Edits to a nanobody directed at an actinomycete acetyltransferase domain

The binder covers a stretch of β-sheet, together with neighboring loops and helical residues, on a GNAT acetyltransferase domain-containing protein from Actinomycetes. All structures and outcomes here are computed, and none has been tested experimentally.

Target: MTLLEVRPLTARDHSAVAAVLSNDNGYAERVLGRPSRLQDVDELMASRPPGTSADQKPSLGLWVDNDLVGVAELMSDFPELGTNYLGVLQIRADCQGQGLARAFHDQIAATFQEARRWRLTVVDTNSDVQGFWERMGYEQTGESRPWNSGSGVEHSVFVMERDAE

Starting nanobody: QVQLVESGGGLVQAGDSLRLSCAASGLTFKDYIMGWFRQAPGREREFVASINRSGRTKYGTDSVKGRFAISRDNAKNTMYLQMNSLKPEDTAVYYCAALPVDTPKWSYDYWGQGTQVTVSS

Predicted structure:
């Protein structure tokens, strides 16, 4: 009975995004080796791979009754033409367990229908989310890579993909 | 242990050409977006060019586009920057960088130590 709204994040949302990223049920510690910090907000909203355009990197919020409860970032046509990469999709920890991550992802996929494929990674220290992504139609590709979070600990990341419909 | 090693820098005259190389080891080279950056003293590091896994290229400014050409040879794990019609304002340390395409955060994780290019008038 609540209003769900997905729309782009703007500079006015900076404090609200910081609140979502800090309310993370330990995600930043598991993946980055540290608590979230204000620079993570700037990175979510502005950082992109060199050689890509700002148009390729939408940063989106999920609002429930004017309350920002989730954030996502993606790259269109990345790493290849026709693939959209989902870099982050995070629901505020006190709002988890209510189907909001699925609702957010479904609206993102409905908005960016030009992609032939969706692609994401799961970090080894966050592997519990693999079941969620499988239920969303993603499959492991068998690809994996080392990744250094900046904490001095090397992680493995595992690639998952879903064909668009 | 990823290593990126630049070579081919030096002192040249305005109008000359130089070709930089970046040899990569410790990574699956074909899976990375590769890029060149440069930094002049007292200035911020600036994007010069990148080349993705399929060979599509991007260039940082109009003054670089048309004079510089990035390329890659996946069989040799090497990226190149051909720099033509060099100008004194191209004087900088040139860095190669590798971006893993399948990463939770989009930043270059690997950087070379740099090679100096000096263009005298």
């Amino acid at each position: 009975m609540t209003l769900l709204e997905v729309r782009p994040l703007t500079a006015r949302d900076h404090s609200a995004v910081a609140a979502v990223l800090s309310n993370d049920n330990g995600y930043a510690e598991r993946v980055l080796g540290r608590p979230s910090r204000l620079q993570d907000v700037d990175e979510l909203m502005a950082s992109r791979p060199p050689g890509t355009s700002a148009d390729q990197k939408p940063s989106l919020g999920l609002w429930v009754d004017n309350d920002l409860v989730g954030v996502a970032e993606l790259m269109s046509d990345f790493p290849e033409l026709g693939t959209n990469y989902l870099g982050v999709l995070q629901i505020r920890a006190d709002c988890q367990g209510q189907g909001l991550a699925r609702a957010f992802h479904d609206q993102i996929a409905a908005t960016f229908q030009e992609a032939r494929r969706w692609r994401l990674t799961v970090v080894d220290t966050n592997s519990d989310v693999q079941g969620f992504w499988e239920r969303m139609g993603y499959e492991q590709t068998g690809e994996s890579r080392p990744w250094n979070s900046g904490s001095g600990v090397e992680h493995s990341v595992f690639v998952m993909e879903r064909d668009a419909e | 242990q990823v290593q990126l090693v630049e070579s081919g820098g030096g002192l040249v005259q305005a109008g000359d050409s130089l070709r930089l190389s970046c040899a990569a080891s410790g990574l699956t080279f074909k899976d990375y977006i590769m890029g060149w950056f440069r930094q002049a003293p007292g200035r911020e590091r600036e994007f010069v060019a990148s080349i993705n896994r399929s060979g599509r290229t991007k260039y940082g400014t109009d003054s670089v586009k048309g004079r510089f050409a990035i390329s890659r040879d996946n069989a040799k794990n090497t990226m190149y920057l051909q720099m033509n019609s060099l100008k004194p304002e191209d004087t900088a340390v040139y860095y190669c960088a590798a971006l893993p395409v399948d990463t939770p955060k989009w930043s270059y994780d690997y950087w070379g130590q740099g090679t100096q290019v000096t263009v005298s008038s």

Numbering is sequential along each chain and follows no antibody scheme. Edits are always to the binder. Each design is built on and compared with the template, meaning the best design so far.

The first design pairs K58R in CDR2 with D102N in CDR3, and the predicted effect on binding is neutral. Binder residue 58 trades packing on target Gly51 for a hydrogen bond to Gln56. Residue 102 gives up salt bridges to target Arg119 and Arg145, but hydrogen-bonds to Arg145 and no longer places a negative charge near Glu143. These changes may offset one another, and the template stands.

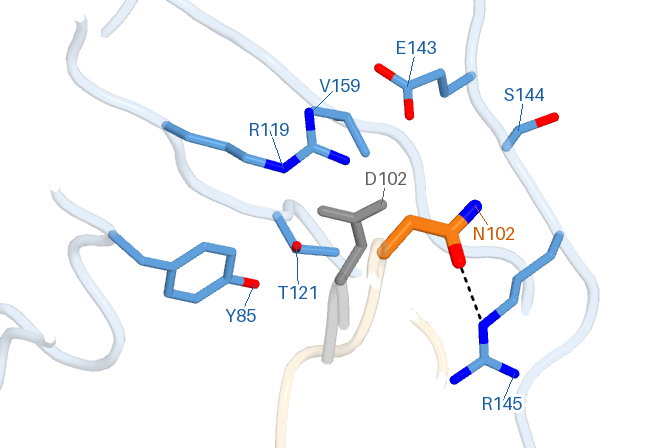
D102N near target Arg119, Glu143 and Arg145, with the old side chain gray, the new one orange and target residues blue. Each close-up shows one of several predicted models, with close polar atoms joined by dashes; only those that persist from model to model count as bonds in the text.

With D109E in CDR3, predicted binding holds steady. The aspartate only grazes target Trp147 and Asn148, whereas the longer glutamate reaches the Asn148 backbone with a hydrogen bond. That bond alone appears insufficient, and the edit is not kept.

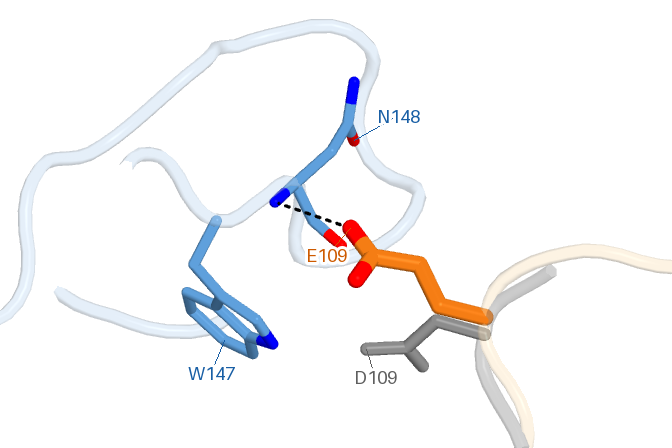
D109E beside target Trp147 and Asn148.

Combining I33L, S50G and V101L, one in each CDR, gives a variant expected to associate less readily. In the template, binder Ile33 rests on target Phe78, Val101 rests on Pro79, and Ser50 skims Pro50 and Gly51. Losing two β-branched side chains may spoil this fit, but no reliable complex emerges to show it.

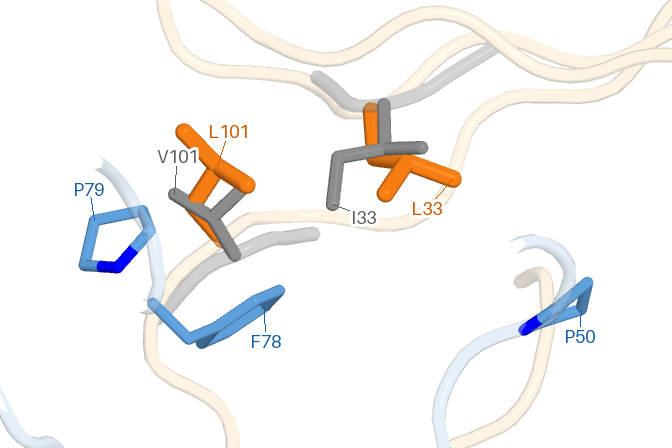
V101L and I33L with target Pro50, Phe78 and Pro79.

Together, R56K in CDR2 and D102R and P104F in CDR3 are predicted to make the binder stick less tightly. Its placement becomes uncertain. Binder Arg56 had little contact to lose, but D102R puts a positive charge where the aspartate paired with target Arg119 and Arg145. P104F adds bulk where proline fitted against target Val123, Trp147 and Val157. Repulsion and crowding are both plausible.

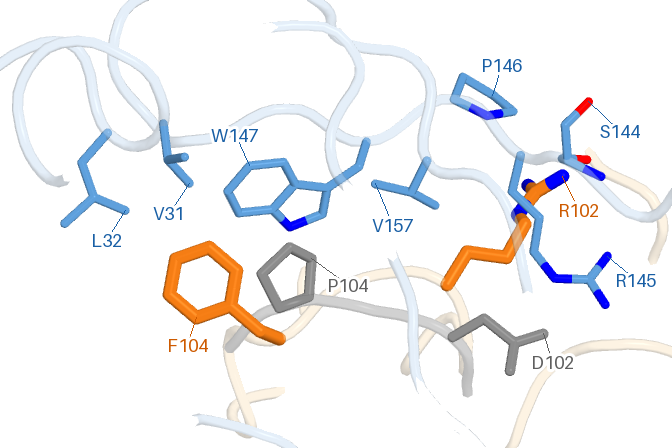
D102R and P104F, overlaid on the template's pose, near target Leu32, Arg145, Trp147 and Val157.

For D109Q, the computed consequence is a gain in complex formation. Like the glutamate before it, glutamine hydrogen-bonds to the backbone of target Asn148, but it also packs on Trp147. A neutral amide may lie against that ring more comfortably than a carboxylate does. This design becomes the template.

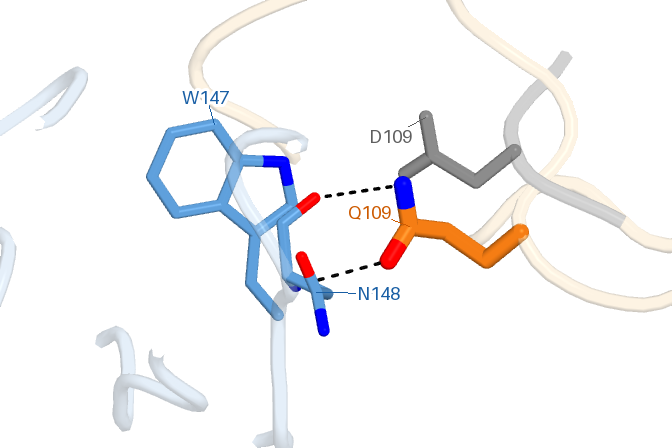
D109Q beside target Trp147 and Asn148.

R53G in CDR2 and W106Y in CDR3 make for a better predicted binder. Glycine forfeits a salt bridge to target Glu80 but removes a positive charge near Arg119, and neighboring binder Asn52 gains a hydrogen bond to the target Pro79 backbone. Tyrosine keeps most of the tryptophan's packing, including target Pro49, Met75, Phe78 and Tyr85, and still hydrogen-bonds to Glu73. Their contributions cannot be separated, and both edits are carried forward.

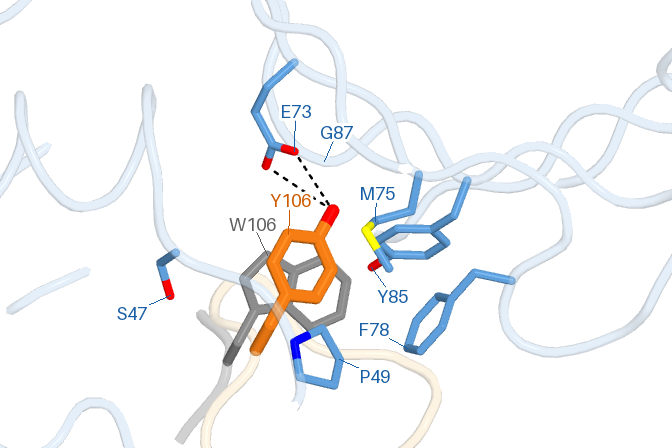
W106Y among target Pro49, Glu73, Met75, Phe78 and Tyr85.

K58R returns with V101T, and the model's call is favorable. Binder Arg58 lies along target Gly51 and Thr52, giving up the lysine's hydrogen bond to Gln56. Threonine, similar in shape to valine, stays against target Pro79. These modest shifts do not clearly explain the gain. Both edits enter the template.

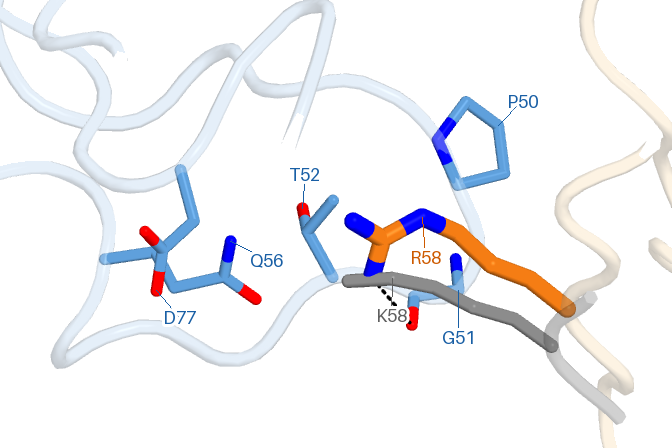
K58R near target Gly51, Thr52 and Gln56.

With T101F and T103D in CDR3, predicted binding deteriorates sharply. Phenylalanine still packs on target Pro79. Binder Thr103, however, made a backbone hydrogen bond to target Tyr85 and another hydrogen bond to Trp147, and aspartate keeps neither. A charge may be poorly tolerated between these aromatic residues, although the larger residue 101 could also contribute.

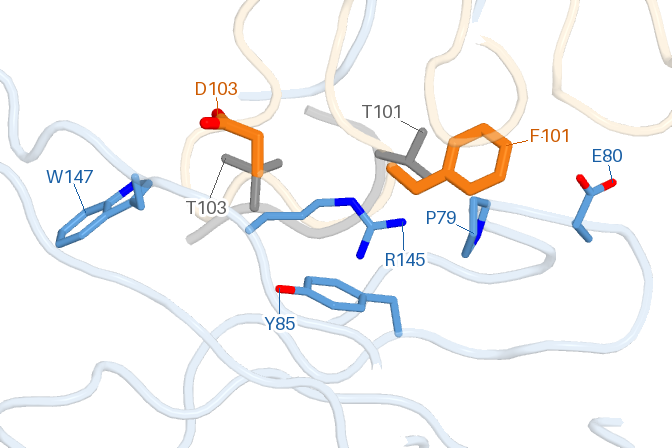
T101F and T103D with target Pro79, Tyr85, Arg145 and Trp147.

The variant bearing S50M and R56H in CDR2 is expected to associate far less readily. Methionine, like serine, hardly meets target Pro50. Binder Arg56, which in this template hydrogen-bonds to the target Asp77 backbone and packs on Leu81, gives way to a histidine with no lasting contact. Binder Tyr106 also loses its packing on target Phe78. Shorter reach at position 56 may explain part of the drop.

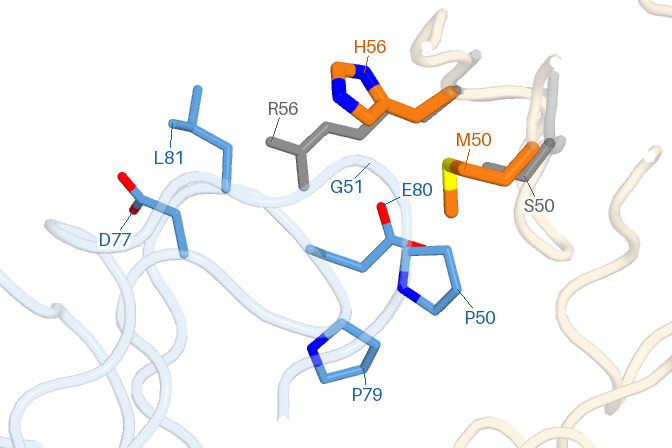
R56H and S50M near target Pro50, Asp77 and Leu81.

Three CDR3 edits, P100Y, T103H and Y108Q, are predicted to loosen binding greatly. No dependable complex is obtained. They replace a proline that probably shapes the loop, the threonine bonded to target Tyr85 and Trp147, and a ring lying on target Pro50. Any of these could matter.

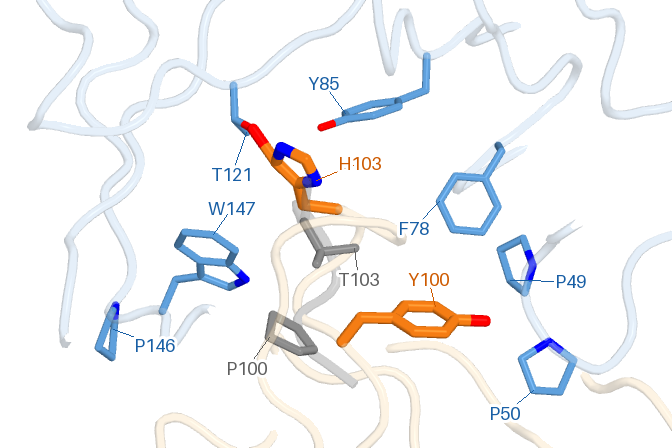
T103H and P100Y near target Tyr85, Pro146 and Trp147.

R56K on its own brings a computed loss in complex formation. Lysine retains the charge but holds neither target Asp77 nor Leu81, and binder Thr103 loses its hydrogen bond to target Trp147. Arginine's length and broad guanidinium group thus seem to matter beyond charge alone.

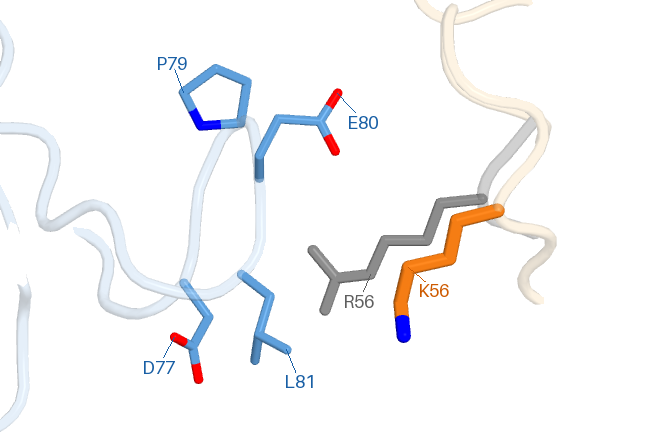
R56K beside target Asp77, Pro79, Glu80 and Leu81.

N52D in CDR2, with P104L and Q109S in CDR3, makes for a worse predicted binder. Aspartate loses the asparagine's hydrogen bonds to target Pro79 and Glu80, as might be expected of an acid with no side-chain donor. Leucine keeps target Trp147 but exchanges Val157 for Thr121 and Val123, and serine seems too short to reach Asn148. No single edit can be blamed.

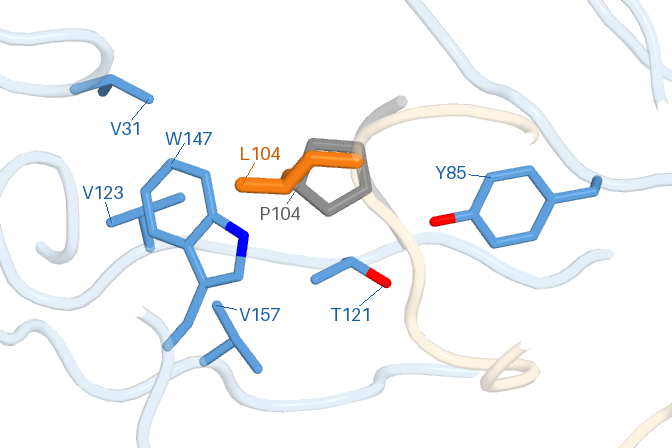
P104L among target Thr121, Val123, Trp147 and Val157.

For R56K with Q109Y, the prediction is strongly unfavorable. The binder cannot be placed with confidence. The edits remove the side chains bonded to the backbones of target Asp77 and Asn148. Because R56K alone costs less, the bulky tyrosine probably adds to the penalty.

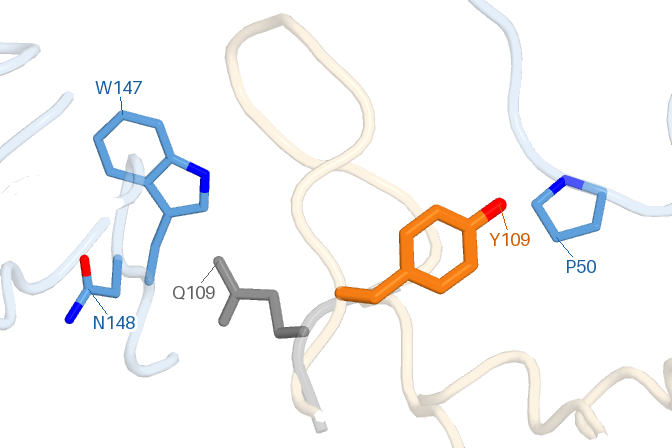
Q109Y with target Pro50, Trp147 and Asn148.

With P104Y and Y108F, modelled binding declines. Phenylalanine preserves the packing on target Pro50. Binder Tyr104 keeps target Trp147 but leaves Val157 for Gly87 and Val88, while binder Thr103 loses its hydrogen bond to Trp147. The larger ring may unsettle the loop tip, though the missing hydroxyl at position 108 cannot be excluded.

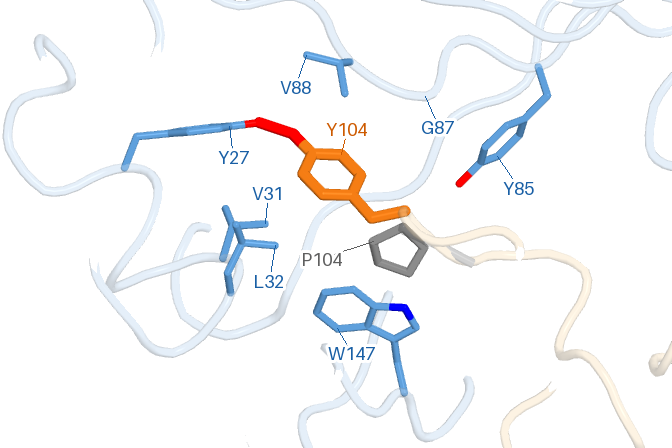
P104Y near target Gly87, Val88 and Trp147.

The CDR3 variant with D102N, T103I and S107E is expected to associate more readily. Asparagine again gives up both salt bridges and removes the negative charge near target Glu143, while remaining against Arg145. Isoleucine keeps the backbone hydrogen bond to target Tyr85 and replaces the bond to Trp147 with packing on Trp147 and Arg145. Glutamate, where serine had no stable contact, sits near the like-charged target Glu43. The added nonpolar packing is a plausible source of the gain, but it is not tested alone. All three edits are kept.

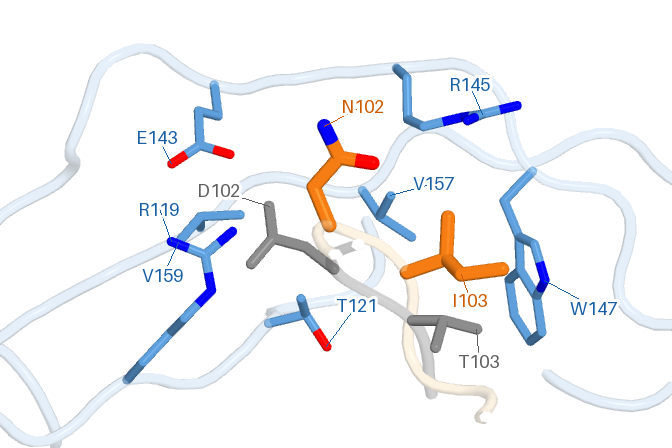
D102N and T103I with target Arg119, Glu143, Arg145 and Trp147.

This last design is the best overall, with a confidently modelled interface and predicted binding far better than at the start. It carries R53G, K58R, V101T, D102N, T103I, W106Y, S107E and D109Q.

Final nanobody: QVQLVESGGGLVQAGDSLRLSCAASGLTFKDYIMGWFRQAPGREREFVASINGSGRTRYGTDSVKGRFAISRDNAKNTMYLQMNSLKPEDTAVYYCAALPTNIPKYEYQYWGQGTQVTVSS

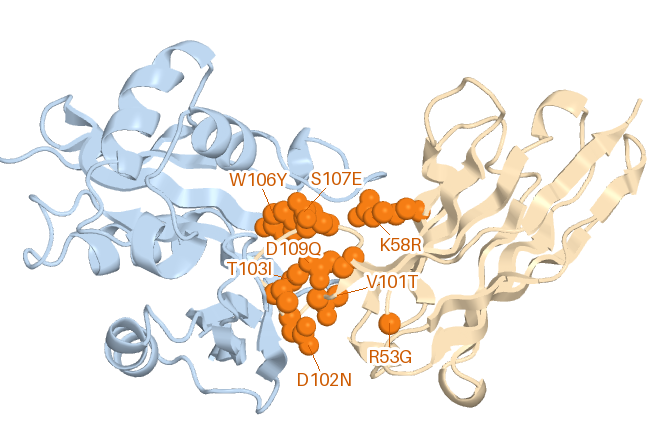
The final complex, with the target pale blue, the binder pale orange and side chains that differ from the start as orange spheres.

The predictions favor a binder whose CDR3 carries much of the interface. Position 106 suits an aromatic residue that packs among target Pro49, Met75, Phe78 and Tyr85 and donates a hydrogen bond to Glu73. Target Trp147 is well served by uncharged, β-branched binder residue 103 and compact Pro104, while Lys105 pairs with target Glu43. Glutamine is the preferred residue at 109, although its contacts fade in the final model, and position 102 need not be acidic.

Elsewhere, binder Phe37, Phe47 and Tyr108 cover target Pro50, and binder Asn52, Gly53 and Ser54 offer hydrogen bonds to target Glu80. Arginine is favored over lysine at 56, though it too makes no firm contact in the final model. With the caveat that these edits appear only in combinations, the predictions argue against acids at 52 or 103, arginine at 102, and larger side chains at 101 or 104.